Biochemist: The target is a TlpA family protein disulfide reductase from Deinococcus: MTHFFKITVLMALSLLGSAQAQCCAPSPEVRATSAAPNTAGALNTRVQLTYGKTLTLNAYRGQPLVLAVFSTTCPSCITELKVLAQAQRAGVKVLLVSSQDTLPELTRFMQKQRLPFPVGRVPPEFVAGLNILMYPTVLVLDASGRVQERVQGALSAARLRTMLQAAR

The starting nanobody, numbered sequentially along its chain: QVQLVESGGGLVQPGGSLRLSCAASGSDFTFDNMGWYRQAPGEQRESVASMDSNGDTNYADSVKGRFTISRDNAKNTVALQMNSLKPEDTAVYYCHAAFLRDLTLNQYWGQGTQVTVSS

Modelled complex:
Amino acid sequence: MTHFFKITVLMALSLLGSAQAQCCAPSPEVRATSAAPNTAGALNTRVQLTYGKTLTLNAYRGQPLVLAVFSTTCPSCITELKVLAQAQRAGVKVLLVSSQDTLPELTRFMQKQRLPFPVGRVPPEFVAGLNILMYPTVLVLDASGRVQERVQGALSAARLRTMLQAAR
Amino acid sequence: QVQLVESGGGLVQPGGSLRLSCAASGSDFTFDNMGWYRQAPGEQRESVASMDSNGDTNYADSVKGRFTISRDNAKNTVALQMNSLKPEDTAVYYCHAAFLRDLTLNQYWGQGTQVTVSS
């Protein structure tokens, strides 16, 4: 009885851990993508925005950027993404990107959650090259496009304010 | 100043049809996206249908096959043809438009038009 109880508990913990990690982690395909860490090369990344628009991250040079990397399949992202409205109210540019959602999925998600930010797709190499291991990951880039602050997971309004000051 | 004005709401029997229209004024540009949201009493506002300036559409599952969105980019107008209406389509319908400028998504809302589907 004790042996079976220990096995059952271990299996349950393993299954729960795997499901939660998969929900808030890059997909296996993205994790298998090989890319050298390089934030300077990341600025040349083409972003396919919703509504038929495109840009490269270099368009944000000259001002700070809050860049959030997420997936629509991770419900814990919603809370952190809503905190980012404070940056936009303060006049700081905000961009949301995903490497594993389609543009229609992103459009439906942003409309349902009423998120007031531009959103787009990035290639898996972007996620791998920045060594992003958990969603959401929030990056604060300065006017030169250098990453000044990085947070994976929970993000408070107060912490965001401090991160924005570091990028000024 | 951008303003969105809806028209075409009203009372209709189940199985009936309505056509909503929305005209934008105060813009010298084509919106990147135009569409329709709706809100029933006690419910959250939900997206119904949208169309970007390239003509790509997005529909809520509950309206696919019954509703058709169209737009005129030169006039900045959008319309929603609603066929086979059901009581659950009863809501205030809002015109919505979005425009990306200076790396910022700008959004605009109409005042809403009532659609009531009742026998």

Structural biologist: All structures and binding effects here come from computation, not measurement.

Biochemist: What happens with p.Ser50Tyr/p.Asn54Ile/p.Leu103Ile?

Structural biologist: In the binder's CDR2, Ser50 and Asn54 graze target Gln111 and Gly52, respectively; in CDR3, Leu103 rests against target Ala59, Tyr60 and Lys93. Predicted affinity falls sharply. No reliable pose emerges to show why, so the starting design remains our template.

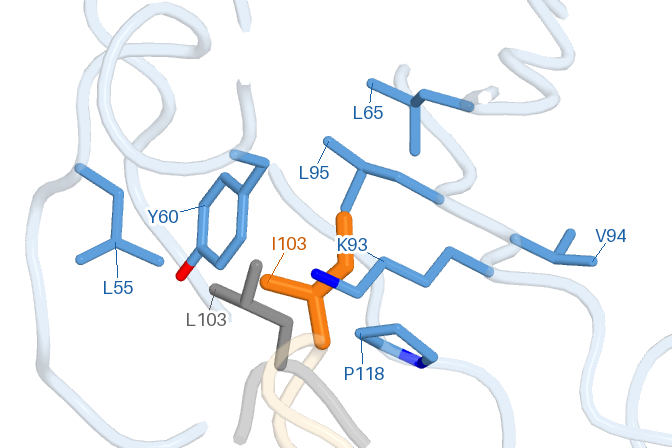
Binder p.Leu103Ile near target Tyr60 and Lys93, with the old side chain gray, the new orange and target residues blue. Throughout, dashed lines are the polar contacts of just the one model drawn; a bond that most other predictions lack is treated as absent in the text.

Biochemist: And p.Asn58Gly/p.Leu103Val/p.Leu105Lys?

Structural biologist: CDR2's Asn58 skims target Pro104, Thr107 and Arg108, while CDR3's Leu105 joins Leu103 at the interface, meeting target Phe117. This is expected to be a much weaker binder. Its placement is uncertain, but shortening one leucine and putting charge in place of another could weaken hydrophobic packing.

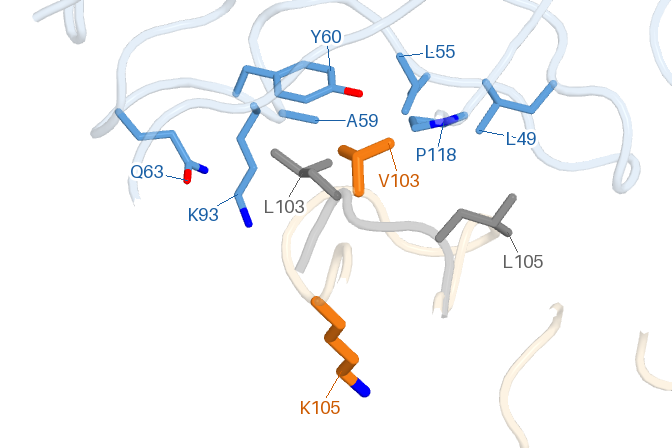
Binder p.Leu103Val/p.Leu105Lys near target Tyr60, Lys93 and Pro118.

Biochemist: How does p.Asn33Phe/p.Asp52Phe/p.Asn58Asp fare?

Structural biologist: Asn33 in CDR1 and Asp52 in CDR2 both touch target Tyr51, and Asn58 makes only glancing contact. Computed binding goes far down. The pose changes, with Phe33 on target Leu49 and Lys53, and Phe52 on target Ala59. Perhaps two rings are too bulky beside Tyr51.

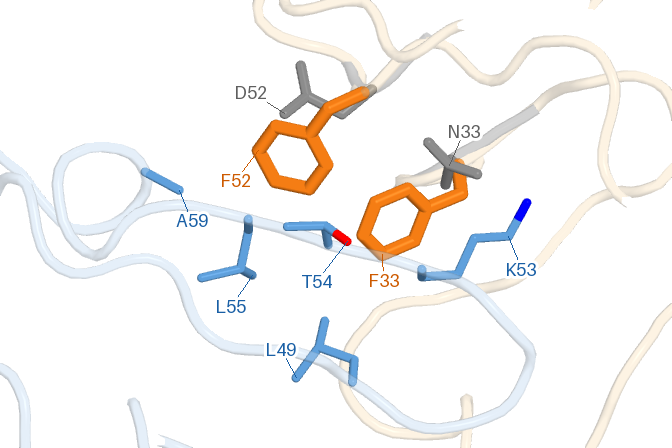
Binder p.Asn33Phe/p.Asp52Phe near target Leu49, Lys53 and Ala59, with the old binder overlaid on the new pose.

Biochemist: What about p.Asp32Val/p.Asn33Met/p.Asn58Asp?

Structural biologist: Besides changing Asn33 and Asn58 again, this replaces CDR1's Asp32, which forms a salt bridge with target Lys53. The combination is predicted to be damaging. Val32 and Met33 lie against target Tyr51, and Asp58 pairs with target Arg108. That new salt bridge may not make up for the lost one.

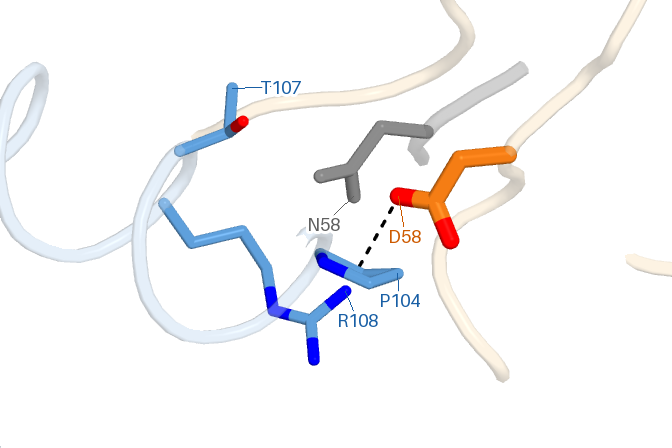
Binder p.Asn58Asp near target Pro104, Thr107 and Arg108.

Biochemist: What does p.Asn58Leu/p.Thr104Ile/p.Asn106His do?

Structural biologist: Asn58 is at the fringe. In CDR3, Thr104 hydrogen-bonds to target Lys93, and Asn106 has no stable partner. Predicted affinity falls. The binder sits differently and none of the new side chains holds a contact, so the hydrogen bond seems to go unreplaced.

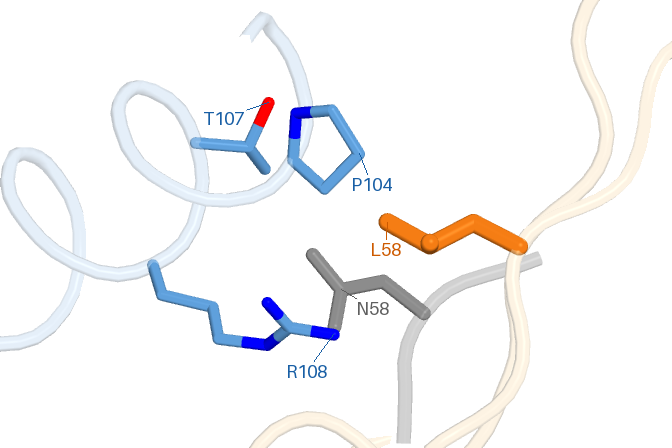
Binder p.Asn58Leu near target Pro104, Thr107 and Arg108.

Biochemist: And p.Asn33Asp alone?

Structural biologist: Asn33 leans on target Tyr51. Computed binding goes up, making this the template. Asp33 keeps that contact, binder Ala98 and Leu105 also reach Tyr51, and Asp52 lets go. Binder Asp102 gains a salt bridge with target Lys93. Added negative charge may suit this lysine- and arginine-bearing face, though the visible gains are indirect.

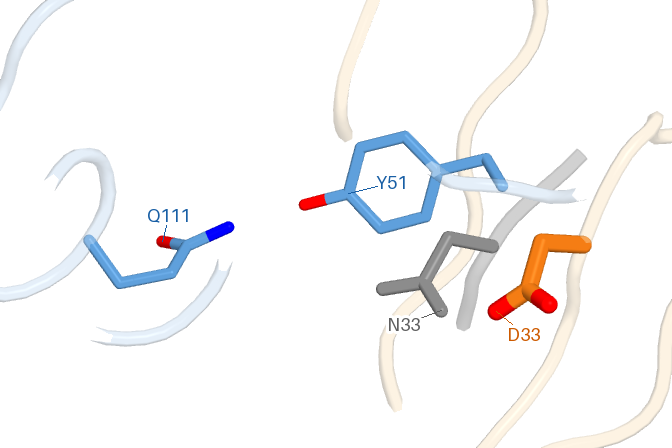
Binder p.Asn33Asp near target Tyr51 and Gln111.

Biochemist: What comes of p.Asp102Ser?

Structural biologist: CDR3's Asp102 holds target Lys93 through that salt bridge and a backbone hydrogen bond. The variant is expected to be a weaker binder. Serine preserves the backbone bond but cannot pair charges, which probably explains the cost of this single substitution.

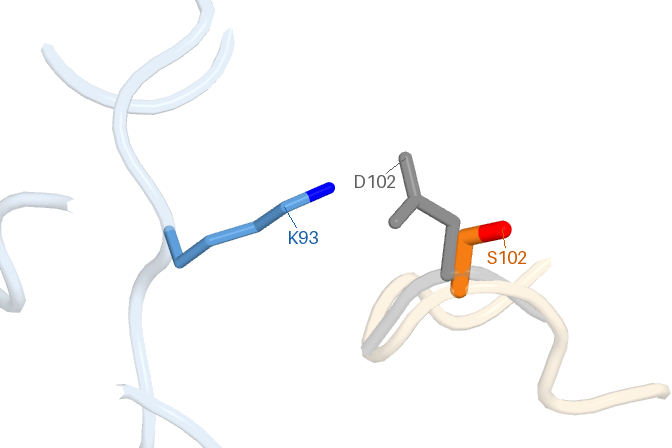
Binder p.Asp102Ser beside target Lys93.

Biochemist: How about p.Leu100Trp/p.Leu103Phe/p.Leu105Arg?

Structural biologist: These CDR3 leucines cover neighboring target patches: Leu100 on Pro118, Leu103 on Ala59, Tyr60 and Lys93, and Leu105 on Tyr51, Phe117 and Pro118. The set is predicted to be severely damaging. There is no dependable pose, but large rings and a charge plausibly fit poorly where leucines nestled.

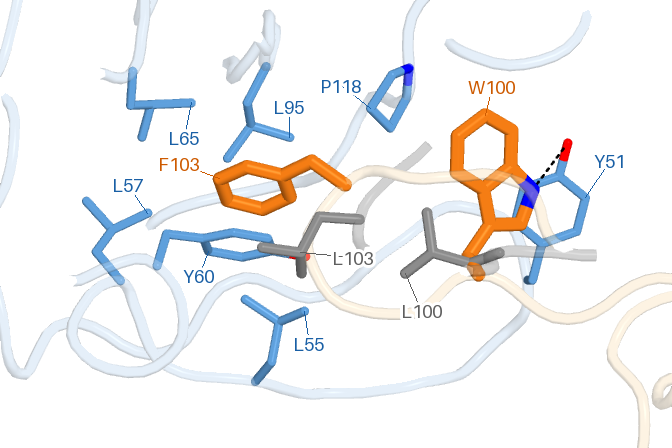
Binder p.Leu103Phe/p.Leu100Trp near target Tyr51, Tyr60 and Pro118.

Biochemist: Where does p.Asp33Glu/p.Leu105Val/p.Gln107Phe lead?

Structural biologist: Asp33 and Leu105 both contact target Tyr51, and CDR3's Gln107 hydrogen-bonds to target Gln111. Predicted affinity falls steeply. Glu33 stays on Tyr51, but the shorter Val105 loses it. Phe107 trades the hydrogen bond for contact with target Pro116, and Asp102's salt bridge disappears. These losses may add up.

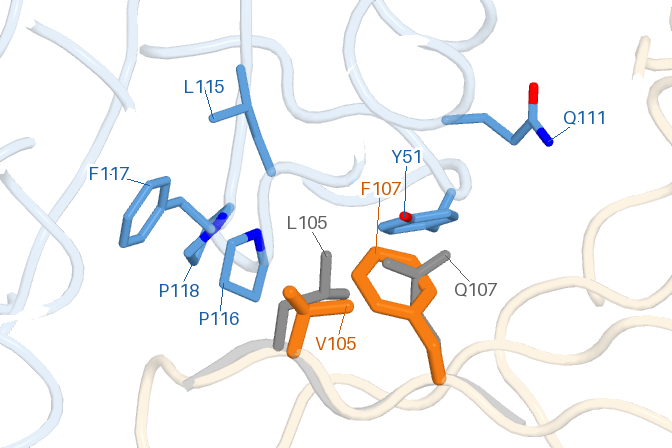
Binder p.Leu105Val/p.Gln107Phe near target Tyr51, Gln111, Pro116 and Phe117.

Biochemist: What of p.Phe99Ile/p.Leu100Thr/p.Thr104Ile?

Structural biologist: Within CDR3, Phe99 has no lasting contact, Leu100 touches target Pro118, and Thr104 hydrogen-bonds to target Lys93. This is expected to be a stronger binder, and becomes the template. Ile99 still has no partner, Thr100 makes a backbone hydrogen bond with target Lys53, and Ile104 lies against Lys93, whose long carbon chain can accept hydrophobic neighbors. Binder Gln107 packs against target Tyr51, although Asp32 loses its salt bridge. The loop may simply seat better; no single substitution can be credited.

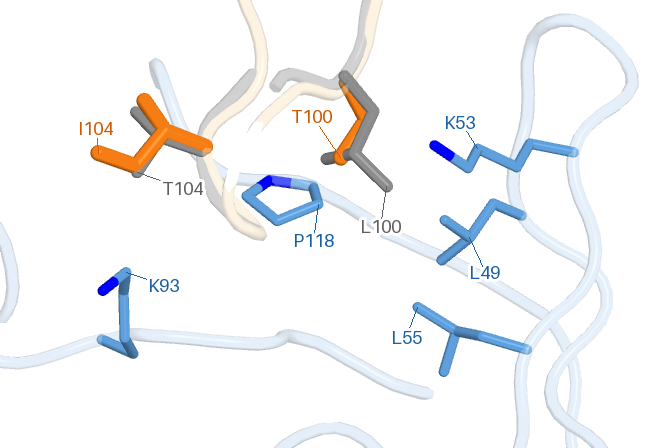
Binder p.Leu100Thr/p.Thr104Ile near target Lys53, Lys93 and Pro118.

Biochemist: And p.Asp33Asn/p.Asn58Leu/p.Asn106His?

Structural biologist: Asp33 touches target Tyr51, while Asn58 and Asn106 have no consistent partners. Predicted affinity rises, and all three carry forward. Asn33 retains Tyr51, His106 stays free, and Leu58 settles onto Thr107 and Arg108 in a target helix. Asp32's salt bridge returns and framework Ser47 hydrogen-bonds to target Gln111, though binder His96, Leu105 and Gln107 give up contacts with Tyr51.

Biochemist: Haven't we seen Leu58, Ile104 and His106 together?

Structural biologist: Yes, with weaker computed binding. This design differs from that one only by p.Phe99Ile/p.Leu100Thr, so that pair apparently lets the others fit.

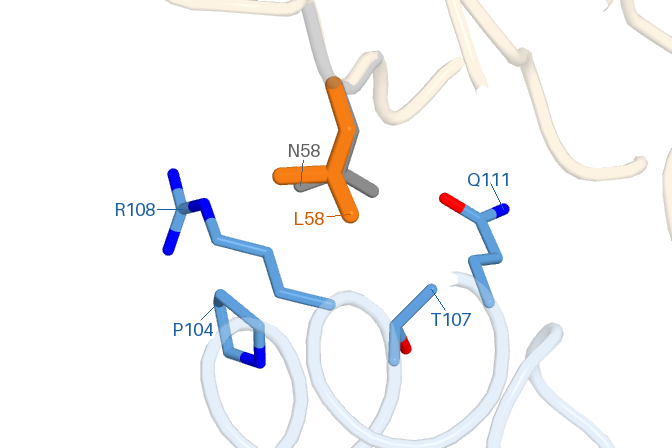
Binder p.Asn58Leu near target Thr107 and Arg108, with the old binder overlaid on the new pose.

Biochemist: What happens with p.Asp32Glu/p.Leu58Ile/p.Ile104Val?

Structural biologist: Asp32 pairs with target Lys53, Leu58 covers target Thr107 and Arg108, and Ile104 meets target Lys93. The substitutions are predicted to be tolerated, with essentially no change, so the template stays. Those contacts all survive, probably because each side chain keeps its chemical character, and Ile58 adds target Pro104.

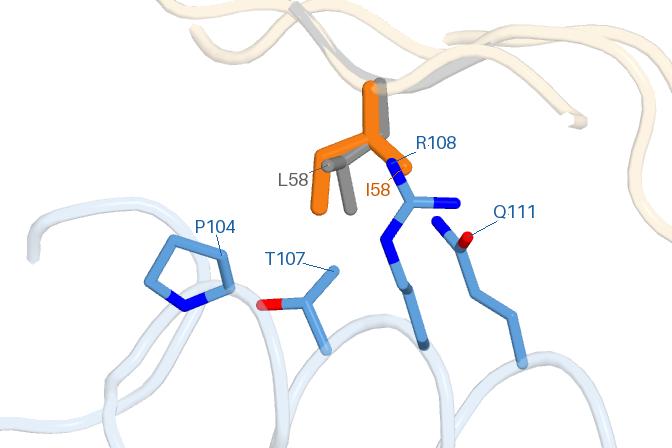
Binder p.Leu58Ile near target Pro104, Thr107 and Arg108.

Biochemist: How does p.Asn33Met/p.Leu58Gln/p.Leu103Arg turn out?

Structural biologist: Asn33 sits on target Tyr51, Leu58 on the helix, and Leu103 on the target's Tyr60 patch. Computed binding goes down. The nanobody moves elsewhere, with Gln58 hydrogen-bonding to target Gln48 and Arg121, and Arg103 forming a salt bridge with target Glu80. Polar replacements for the leucines may disfavor the original site.

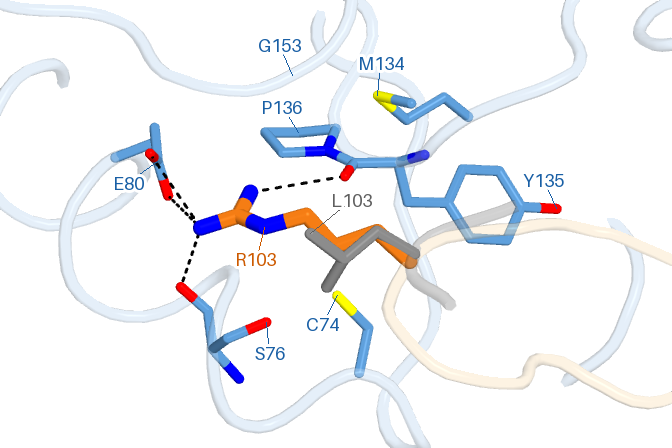
Binder p.Leu103Arg near target Ser76, Glu80 and Tyr135, with the old binder overlaid on the new pose.

Biochemist: And p.Asn33Val/p.Ser50Tyr/p.Gln107Trp?

Structural biologist: Asn33 touches target Tyr51, Ser50 now hydrogen-bonds to target Gln111, and Gln107 to the backbone of target Leu115. Expect a far weaker binder. Val33 keeps Tyr51, Tyr50 meets target Thr107, and Trp107 spreads across the target from Met110 to Pro116. But the pose shifts, both hydrogen bonds vanish, and Ser47 loses Gln111. The rings may pry apart a close polar fit.

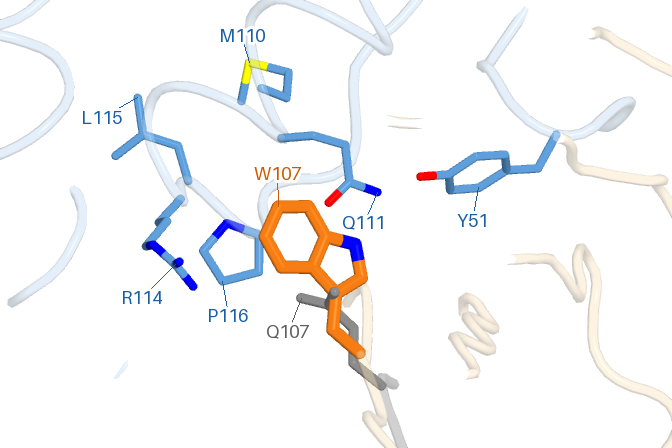
Binder p.Gln107Trp near target Met110, Gln111, Leu115 and Pro116.

Biochemist: What does p.Leu58Asn/p.Asp102Arg/p.Leu103Val give?

Structural biologist: Leu58 lies on the helix, Asp102 now only brushes target Lys93, and Leu103 occupies its usual patch. Predicted affinity falls a long way. Asn58 makes no stable contact, Val103 loses target Ala59, and Ser47 releases target Gln111. Arg102 brings positive charge near Lys93, possibly compounding the poorer packing.

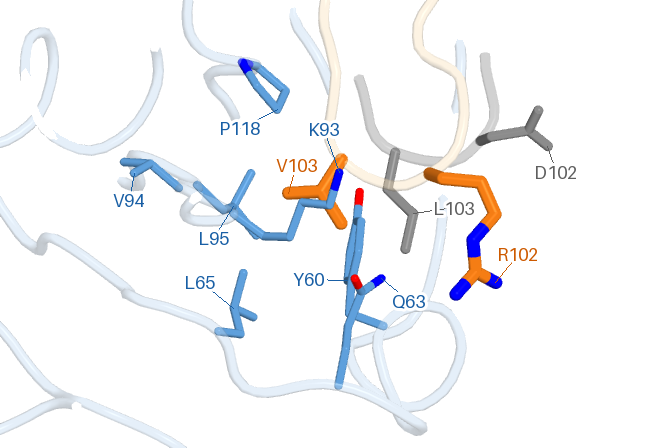
Binder p.Leu103Val/p.Asp102Arg near target Tyr60, Gln63 and Lys93.

Biochemist: What about p.Asn33Ser/p.Leu58Ile/p.Leu103Asp?

Structural biologist: These residues contact the target's Tyr51, helix and Tyr60 patch, respectively. The trial is predicted to be highly damaging, and yields no trustworthy pose. Since Ile58 was tolerated in another combination, I suspect the charged Asp103 on a largely hydrophobic patch, though Ser33 could contribute.

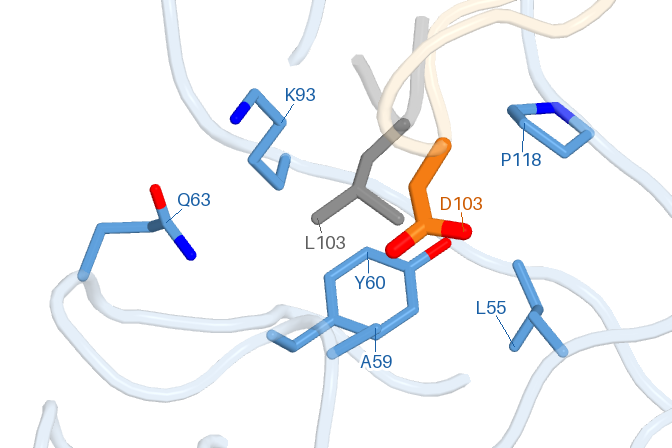
Binder p.Leu103Asp near target Ala59, Tyr60 and Lys93, with the variant overlaid on the earlier design's pose.

Biochemist: And p.Thr100Ile?

Structural biologist: Thr100 touches target Leu49 and makes a backbone hydrogen bond with target Lys53. Computed binding is about level, so the template keeps threonine. Ile100 preserves both contacts and adds target Pro118, suggesting that the hydroxyl is dispensable.

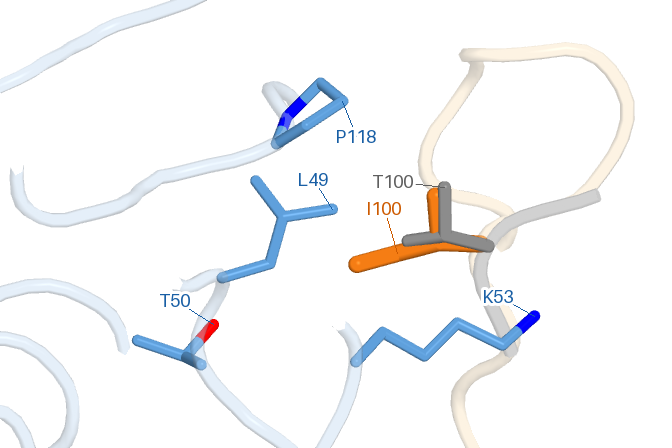
Binder p.Thr100Ile near target Leu49, Lys53 and Pro118.

Biochemist: Which design comes out best overall?

Structural biologist: The one carrying p.Asn58Leu/p.Phe99Ile/p.Leu100Thr/p.Thr104Ile/p.Asn106His. It has a confidently modelled interface and is expected to be a much stronger binder than the start: QVQLVESGGGLVQPGGSLRLSCAASGSDFTFDNMGWYRQAPGEQRESVASMDSNGDTLYADSVKGRFTISRDNAKNTVALQMNSLKPEDTAVYYCHAAITRDLILHQYWGQGTQVTVSS

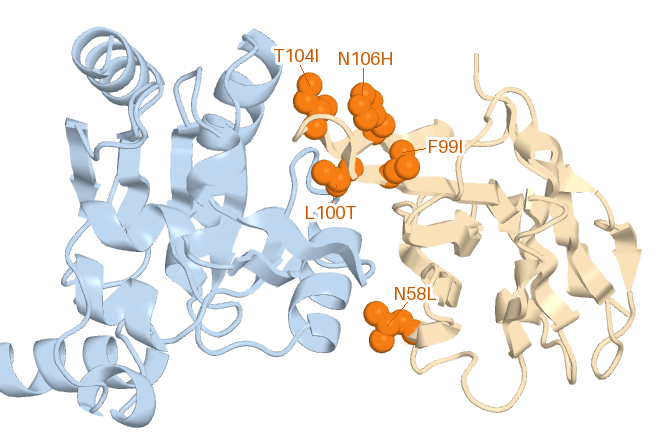
The final complex, with the target pale blue, the binder pale orange and side chains differing from the start as orange spheres.

Biochemist: So what does this target want from a binder?

Structural biologist: The predictions favor an aliphatic CDR3, with Leu103 on target Ala59, Tyr60 and Lys93, and Leu105 on target Met110 and Pro116 through Pro118. Every trial replacing either leucine lowers predicted affinity, although none changes one alone. Binder position 100 accepts threonine or isoleucine, with a backbone bond to target Lys53. With that loop in place, isoleucine or valine suits 104, and leucine or isoleucine at 58 covers the target helix.

Around this packing, they favor an acid at 32 for target Lys53, aspartate at 102 near target Lys93, and asparagine or aspartate at 33 against target Tyr51. The small serines at 47 and 50 bond to target Gln111, and Gln107 to the target backbone. They disfavor combinations that put charge at 103 or 105, arginine at 102, or bulky rings at 33, 50, 52, 100, 103 or 107.